# Fitting a minibinder to ApaG

The target is protein ApaG from Acidithiobacillus ferrooxidans: MEDQPPTEIQISVETRYLPEQSSPEQEHFAFAYQITMQNNGPQTAQLLSRHWIITDAEGHVQEVKGPGVVGEQPTLQPGQRFRYTSGSVLSTPVGSMHGTFEWVSDTGESFVVPIPAFRLAAATVFH

The starting binder has 89 residues: MKKRKVTLKEKIEILKEKLKKYGYDQEEANFGVLVAYEPMMKGKVKTREEAKKKIMEIEGVSEKKAKKRAKIYLKAHKEMIEEVKKIEQ

In silico complex, binder last:
Amino acid sequence: MEDQPPTEIQISVETRYLPEQSSPEQEHFAFAYQITMQNNGPQTAQLLSRHWIITDAEGHVQEVKGPGVVGEQPTLQPGQRFRYTSGSVLSTPVGSMHGTFEWVSDTGESFVVPIPAFRLAAATVFH
Amino acid sequence: MKKRKVTLKEKIEILKEKLKKYGYDQEEANFGVLVAYEPMMKGKVKTREEAKKKIMEIEGVSEKKAKKRAKIYLKAHKEMIEEVKKIEQ
């Protein structure tokens, strides 16, 4: 009677410009991003891989693919969360990231969770 | 055969390659550069304890994980410096 998605992984992102790790005069702008993944669905799921698209203000694109995140492939039971921080260096003070996480449920079904686009911006942009 | 100056961008790429040899993927290597950047430019992170604290602050990981990463990041940075010296002379 009630359809439930097999999994529901909620992704949230917080970003931070890192001035001490940056050198604007050398076009080196460092950012941290903190990702929180929460399993709001009824099934246990394991993270398999990630795919990032990173674009700077000049349109240069970096593509990153790999297993897991930060060397881990967390398994999340219903209600569990996993949080990690990573970073990117851009040649411009503004850019964006988006991507996907690939998961497998405890029933063996794989699925892809989109990571909504988010901005990376240095505090000195547009001054 | 030739003297040349290795640019900052080249140093960063060498450092990333050293991190990848320790099993870091592209994103992890990119992030590891953040900790190592200050020794290259500012001399502010020179010991494992200093690197550990910076990793905990920025990455939000346990002290045990930060300690292991600090060892790897600083070792990779030292290897990059050695390679740069060979290239420049």

The site spans the target's strands and neighbouring loops. The binder's helix 2 lies across it, with Glu27 reaching target Tyr33, Arg50, Trp52 and Ser86, and Tyr37 meeting the target loop around Gln21. All structures and binding effects here are predictions from modelled interfaces, not measurements.

## Helix 3 and the rim of the site

Trial 1 changes the starting binder's isoleucine 58 to glutamine: good idea or bad idea for binding?

Prediction: Bad idea; modelled binding drops. Ile58, in helix 3, only grazes target Arg16, Gln21 and Thr85. The more polar variant has no reliable placement, so contacts cannot explain the loss.

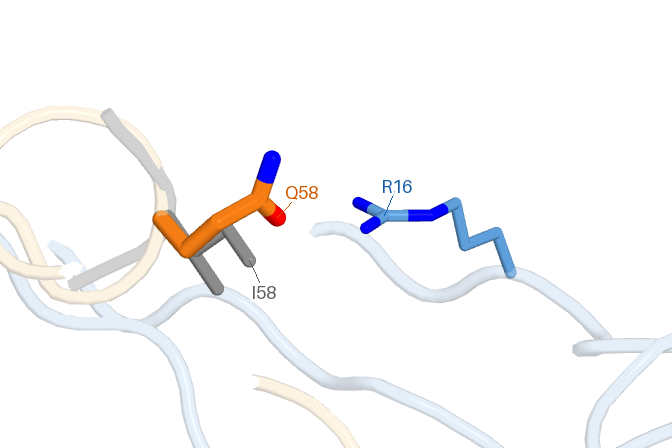
Isoleucine 58 to glutamine near target Arg16, with the old side chain gray, the new one orange and target residues blue. Only one of the repeated predictions is pictured each time, with dashes for its possible hydrogen bonds; a bond that most other predictions lack is treated as absent in the text.

In trial 2, does changing asparagine 30 to methionine and glutamate 59 to leucine improve on the running best?

Prediction: No, computed binding declines slightly. Binder Asn30 brushes target Gln62 and Gly87, and Glu59 brushes target Thr85. Where their nonpolar replacements sit is uncertain.

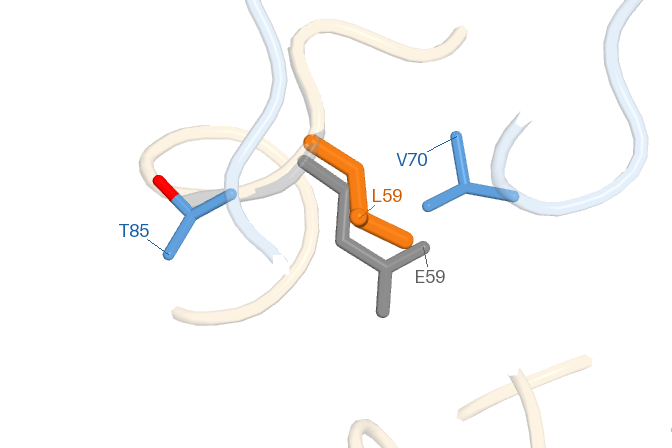
Glutamate 59 to leucine, with target Val70 and Thr85.

If trial 3 changes tyrosine 37 to phenylalanine, do we lose affinity?

Prediction: No, expected affinity is about the same, and the start remains the running best. Without its hydroxyl, the ring cannot hydrogen-bond to target Ser23, and it also leaves Gln21 and His28. New hydrogen bonds from the backbone of helix 3 to target Arg16 and Thr85 may compensate.

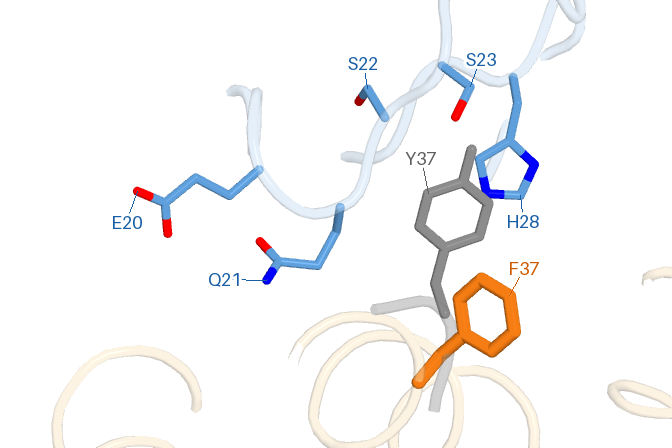
Tyrosine 37 to phenylalanine, with target Gln21, Ser23 and His28.

Trial 4 combines glutamine 26 to phenylalanine, tyrosine 37 to asparagine and isoleucine 58 to glutamine: good move or bad?

Prediction: Bad; predicted binding weakens. Binder Gln26 originally rests on target Val64, and Tyr37 on the target's Gln21 loop. The variant cannot be placed with confidence, though Gln58 is already unfavorable alone.

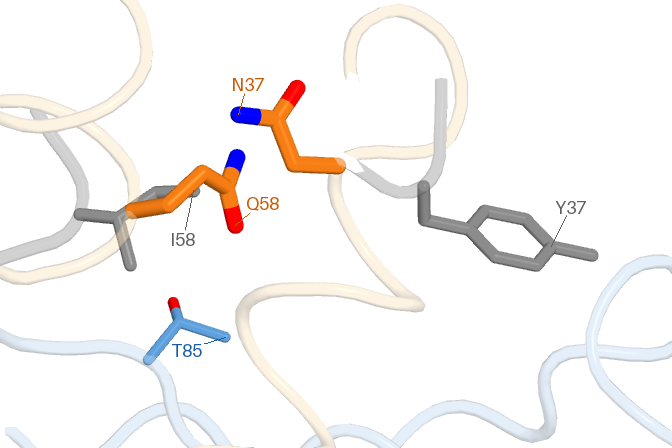
Tyrosine 37 to asparagine and isoleucine 58 to glutamine, with target Thr85.

Does trial 5, glutamate 38 to glycine with glutamate 59 to leucine, bind better than the running best?

Prediction: No, modelled binding declines. Binder Glu38 hydrogen-bonds to target Gln21 but lies near the like charge of target Glu20. Glycine removes both features, and an uncertain pose leaves the cause open.

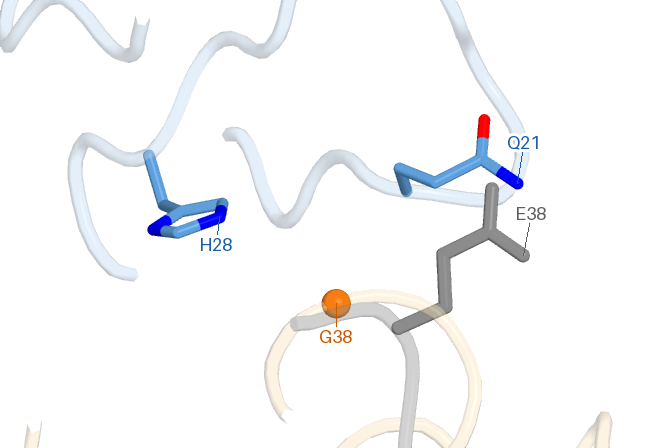
Glutamate 38 to glycine, with target Gln21 and His28.

If trial 6 changes only glutamate 59 to leucine, does affinity suffer?

Prediction: No, computed affinity roughly holds, and the substitution is not kept. Leucine only skims target Val70, Tyr84 and Thr85. Binder Lys9 gains a salt bridge to target Glu27, while binder Glu28 loses its hydrogen bond to the backbone of target Gly71.

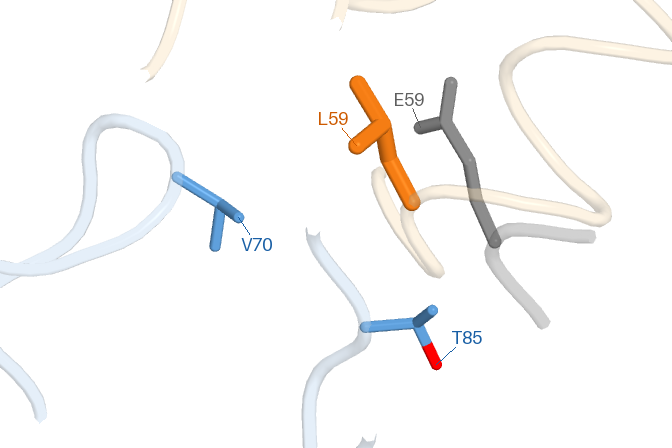
Glutamate 59 to leucine beside target Val70 and Thr85.

## Along helix 2

Trial 7 changes glutamate 27 to glutamine, phenylalanine 31 to methionine and tyrosine 37 to leucine: good idea or bad?

Prediction: Bad idea; expected binding drops. No dependable pose emerges. Neutral glutamine cannot keep Glu27's salt bridge with target Arg50, a plausible cost, but the binder also gives up the rings lying on the target's Ser86 strand and Gln21 loop.

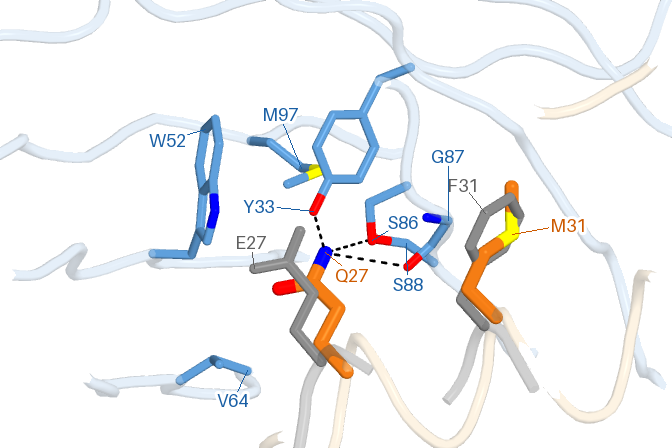
Glutamate 27 to glutamine and phenylalanine 31 to methionine, with target Tyr33, Trp52 and Ser86.

Compared with the running best, does lysine 42 to tyrosine improve binding in trial 8?

Prediction: No, predicted binding slips slightly. Lys42 donates a hydrogen bond to the backbone of target Glu20. A stiff ring may struggle to replace that flexible donor, although its position is unresolved.

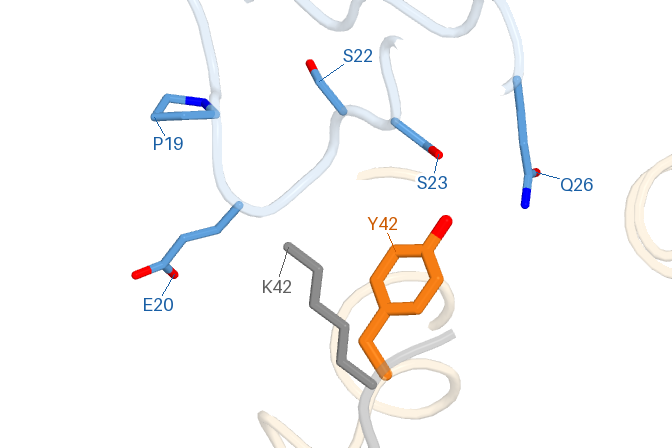
Lysine 42 to tyrosine, with target Pro19, Glu20 and Ser22.

Do we lose affinity in trial 9, with glutamine 26 to aspartate, phenylalanine 31 to serine and glutamate 59 to leucine?

Prediction: No, we gain a little modelled affinity, and all three substitutions enter the running best. Asp26 keeps the contact with target Val64, and Leu59 settles against target Thr85. Ser31 trades aromatic packing for hydrogen bonds to target Ser86 and the Gly87 backbone. A small polar group may suit this strand, but its contribution is not isolated.

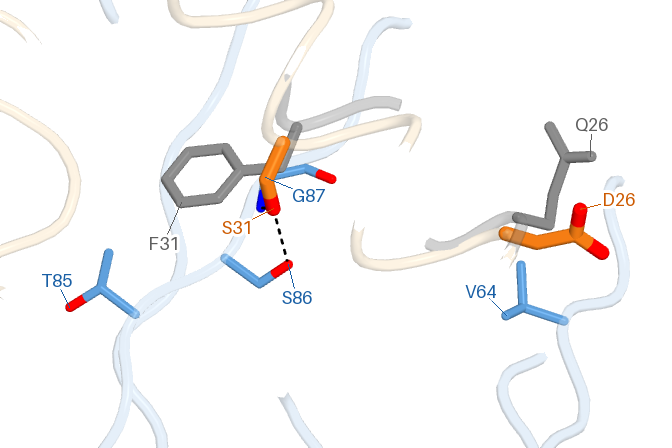
Phenylalanine 31 to serine and glutamine 26 to aspartate, with target Val64, Ser86 and Gly87.

## Helix 1 and the middle of helix 2

Trial 10 changes lysine 9 to threonine: good or bad for binding?

Prediction: Bad; computed binding falls. Lys9, in helix 1, has no lasting partner, whereas threonine meets target Ser23 and His28. The binder shifts, and its Leu8 and Ile12 leave target His28, so the new contacts may cost more than they supply.

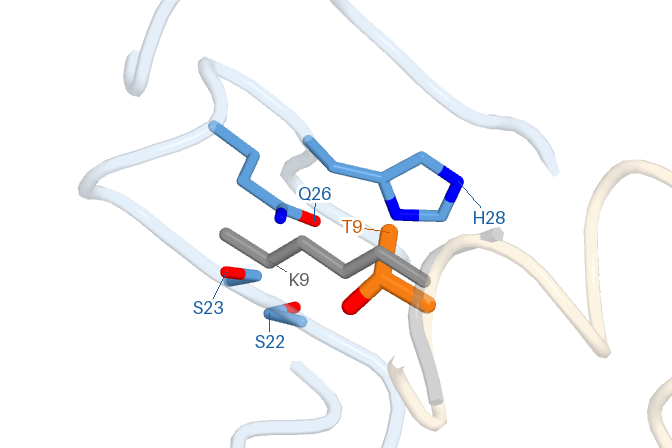
Lysine 9 to threonine, with target Ser23, Gln26 and His28.

Does trial 11, asparagine 30 to methionine alone, improve on the running best?

Prediction: Yes, predicted binding improves, and Met30 is carried forward. Asparagine hardly reaches target Gly87, while methionine lies against both Gly87 and Val89. That nonpolar packing may outweigh the hydrogen bonds binder Ser31 loses as the pose moves. Trial 2 suggests the benefit depends on the residues at binder positions 26 and 31.

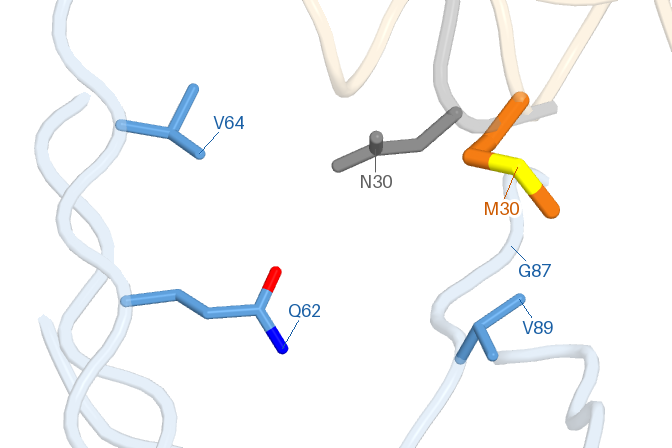
Asparagine 30 to methionine, with target Gly87 and Val89.

If trial 12 changes serine 31 to methionine, do we lose affinity?

Prediction: Yes, expected affinity falls sharply. Methionine keeps serine's contact with target Ser86 and adds Gly87, but the pose shifts, pulling binder Thr7 off target Gln26. Bulk beside Met30 may be hard to accommodate.

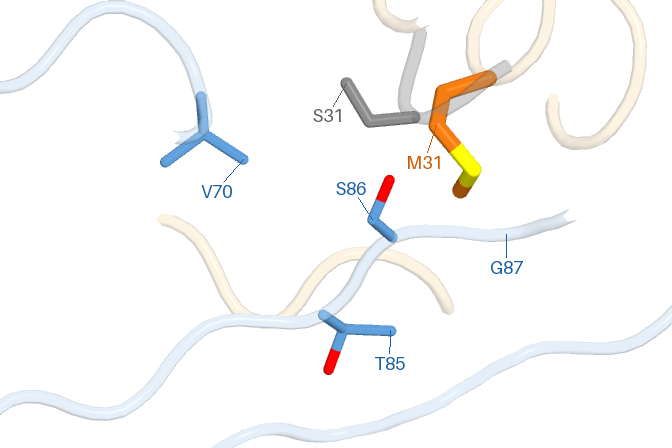
Serine 31 to methionine, with target Ser86 and Gly87.

## The target's Glu20 loop and Arg50 patch

Trial 13 pairs glutamate 38 to glycine with lysine 46 to tyrosine: good idea or bad?

Prediction: Good idea; modelled affinity rises, and both join the running best. Position 38 gives up its contact with target Glu20, while loop position 46 has no steady partner before or after. In the shifted pose, binder Glu27 and Ser31 regain hydrogen bonds to target Ser86, and Glu28 to target Gly71. Relief of charge repulsion may help, but Gly38 also features in trial 5's loss, so context or Tyr46 may matter.

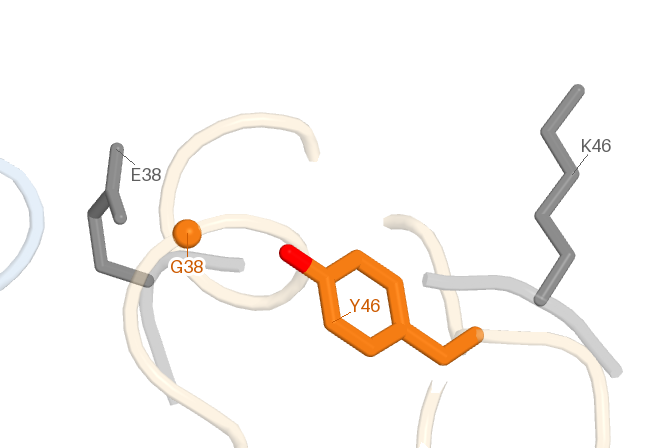
Glutamate 38 to glycine and lysine 46 to tyrosine, with no target residue near enough to draw.

Is binding better than the running best in trial 14, with glutamate 28 to tyrosine, leucine 34 to asparagine and glutamate 57 to aspartate?

Prediction: No, computed binding declines steeply. Tyr28 stays on target Val70 but loses the hydrogen bond to Gly71. Asn34 makes only glancing contacts where leucine presses on target Gln21 and Gly87. Asp57 keeps its backbone bond to target Arg16, while binder Lys65 loses its salt bridge to target Glu72. Any of these losses could contribute.

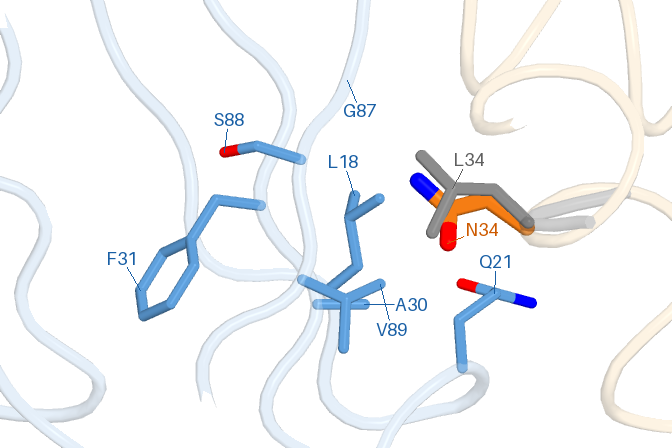
Leucine 34 to asparagine, with target Leu18, Gln21, Gly87 and Val89.

Does trial 15, glutamate 27 to aspartate with leucine 59 to glutamine, cost affinity?

Prediction: Yes, predicted affinity falls a long way. Asp27 retains the salt bridge to target Arg50 but loses the hydrogen bond to Trp52. Position 59 moves from target Thr85 to Val70 as the binder shifts. Reach may matter alongside charge at position 27, though the substitutions are not separated.

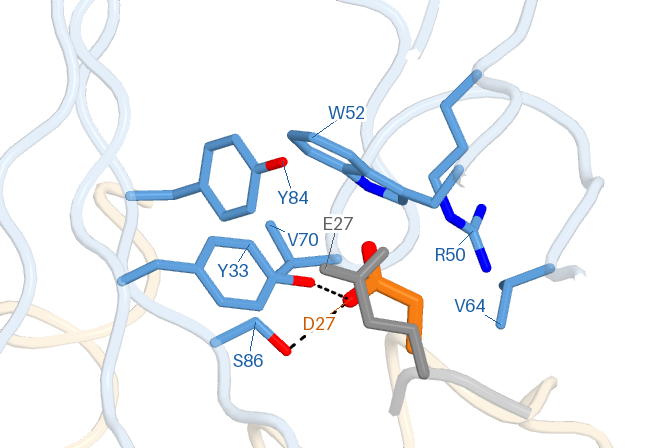
Glutamate 27 to aspartate, with target Tyr33, Arg50, Trp52 and Ser86.

Trial 16 changes glutamate 27 to tyrosine and leucine 34 to phenylalanine: good move or bad?

Prediction: Bad; expected binding drops heavily. There is no trustworthy pose to inspect. Tyrosine lacks the charge that pairs with target Arg50, and phenylalanine may not fit leucine's place by target Gln21 and Gly87.

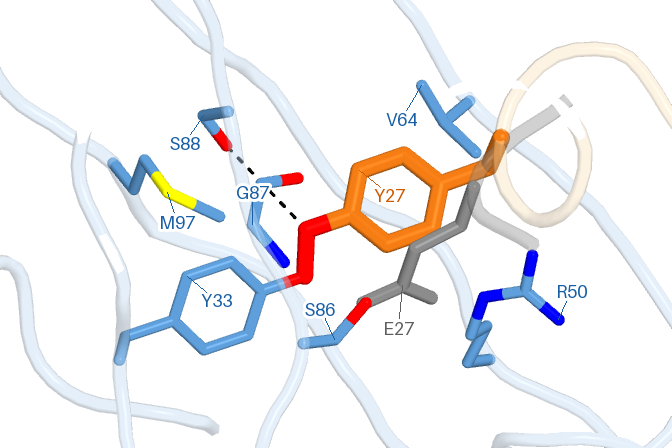
Glutamate 27 to tyrosine, with target Tyr33, Arg50 and Ser86.

Does trial 17 beat the running best with aspartate 25 to glutamate, tyrosine 37 to glutamine and lysine 54 to histidine?

Prediction: No, modelled binding is far weaker. Positions 25 and 54 lose their salt bridges to target Arg50 and Glu20, respectively. Gln37 holds target Gln21 but lacks tyrosine's contacts with Ser22, Ser23 and His28. A new bridge from binder Asp26 to target Arg50 apparently cannot make up the difference.

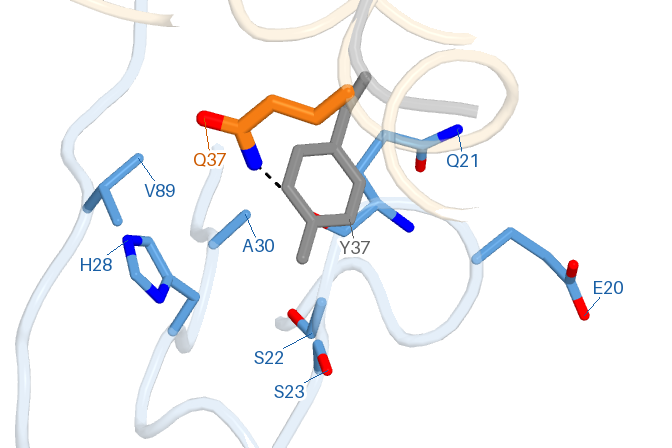
Tyrosine 37 to glutamine, with target Gln21, Ser22, Ser23 and His28.

## The whole interface

The best design overall comes from trial 13: MKKRKVTLKEKIEILKEKLKKYGYDDEEAMSGVLVAYGPMMKGKVYTREEAKKKIMEILGVSEKKAKKRAKIYLKAHKEMIEEVKKIEQ

It carries Asp26, Met30, Ser31, Gly38, Tyr46 and Leu59. Its predicted binding is far better than the start's, with moderate confidence in the interface.

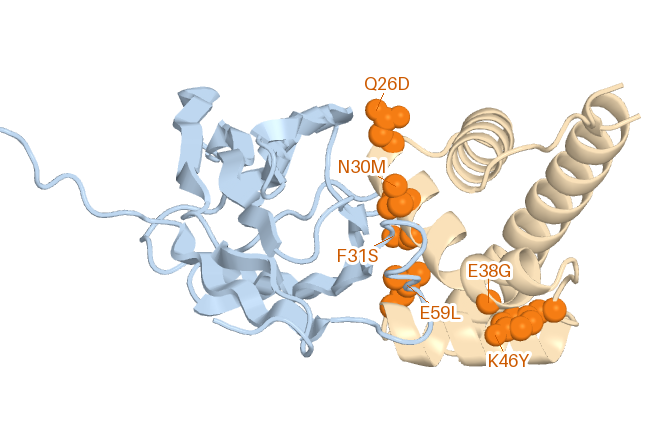
The final complex, with the target pale blue, the binder pale orange and side chains that differ from the start as orange spheres.

The predictions favor an interface carried by helix 2. Glutamate at position 27 offers both the charge for target Arg50 and the reach for target Tyr33, Trp52 and Ser86. Along the target strand from Ser86 to Val89, they favor nonpolar Met30 and Leu34 with a small, polar Ser31. Binder Glu28 supplies a hydrogen bond to target Gly71, and position 37 seems best kept aromatic.

Around the edges, they favor keeping binder Lys9 and Ile58, along with Asp25, Lys54 and Lys65 opposite target Arg50, Glu20 and Glu72, respectively. They disfavor bulk at position 31 beside Met30. Variants that shorten or neutralize binder Glu27, or replace Leu34, also fare poorly, although that evidence comes from combined substitutions.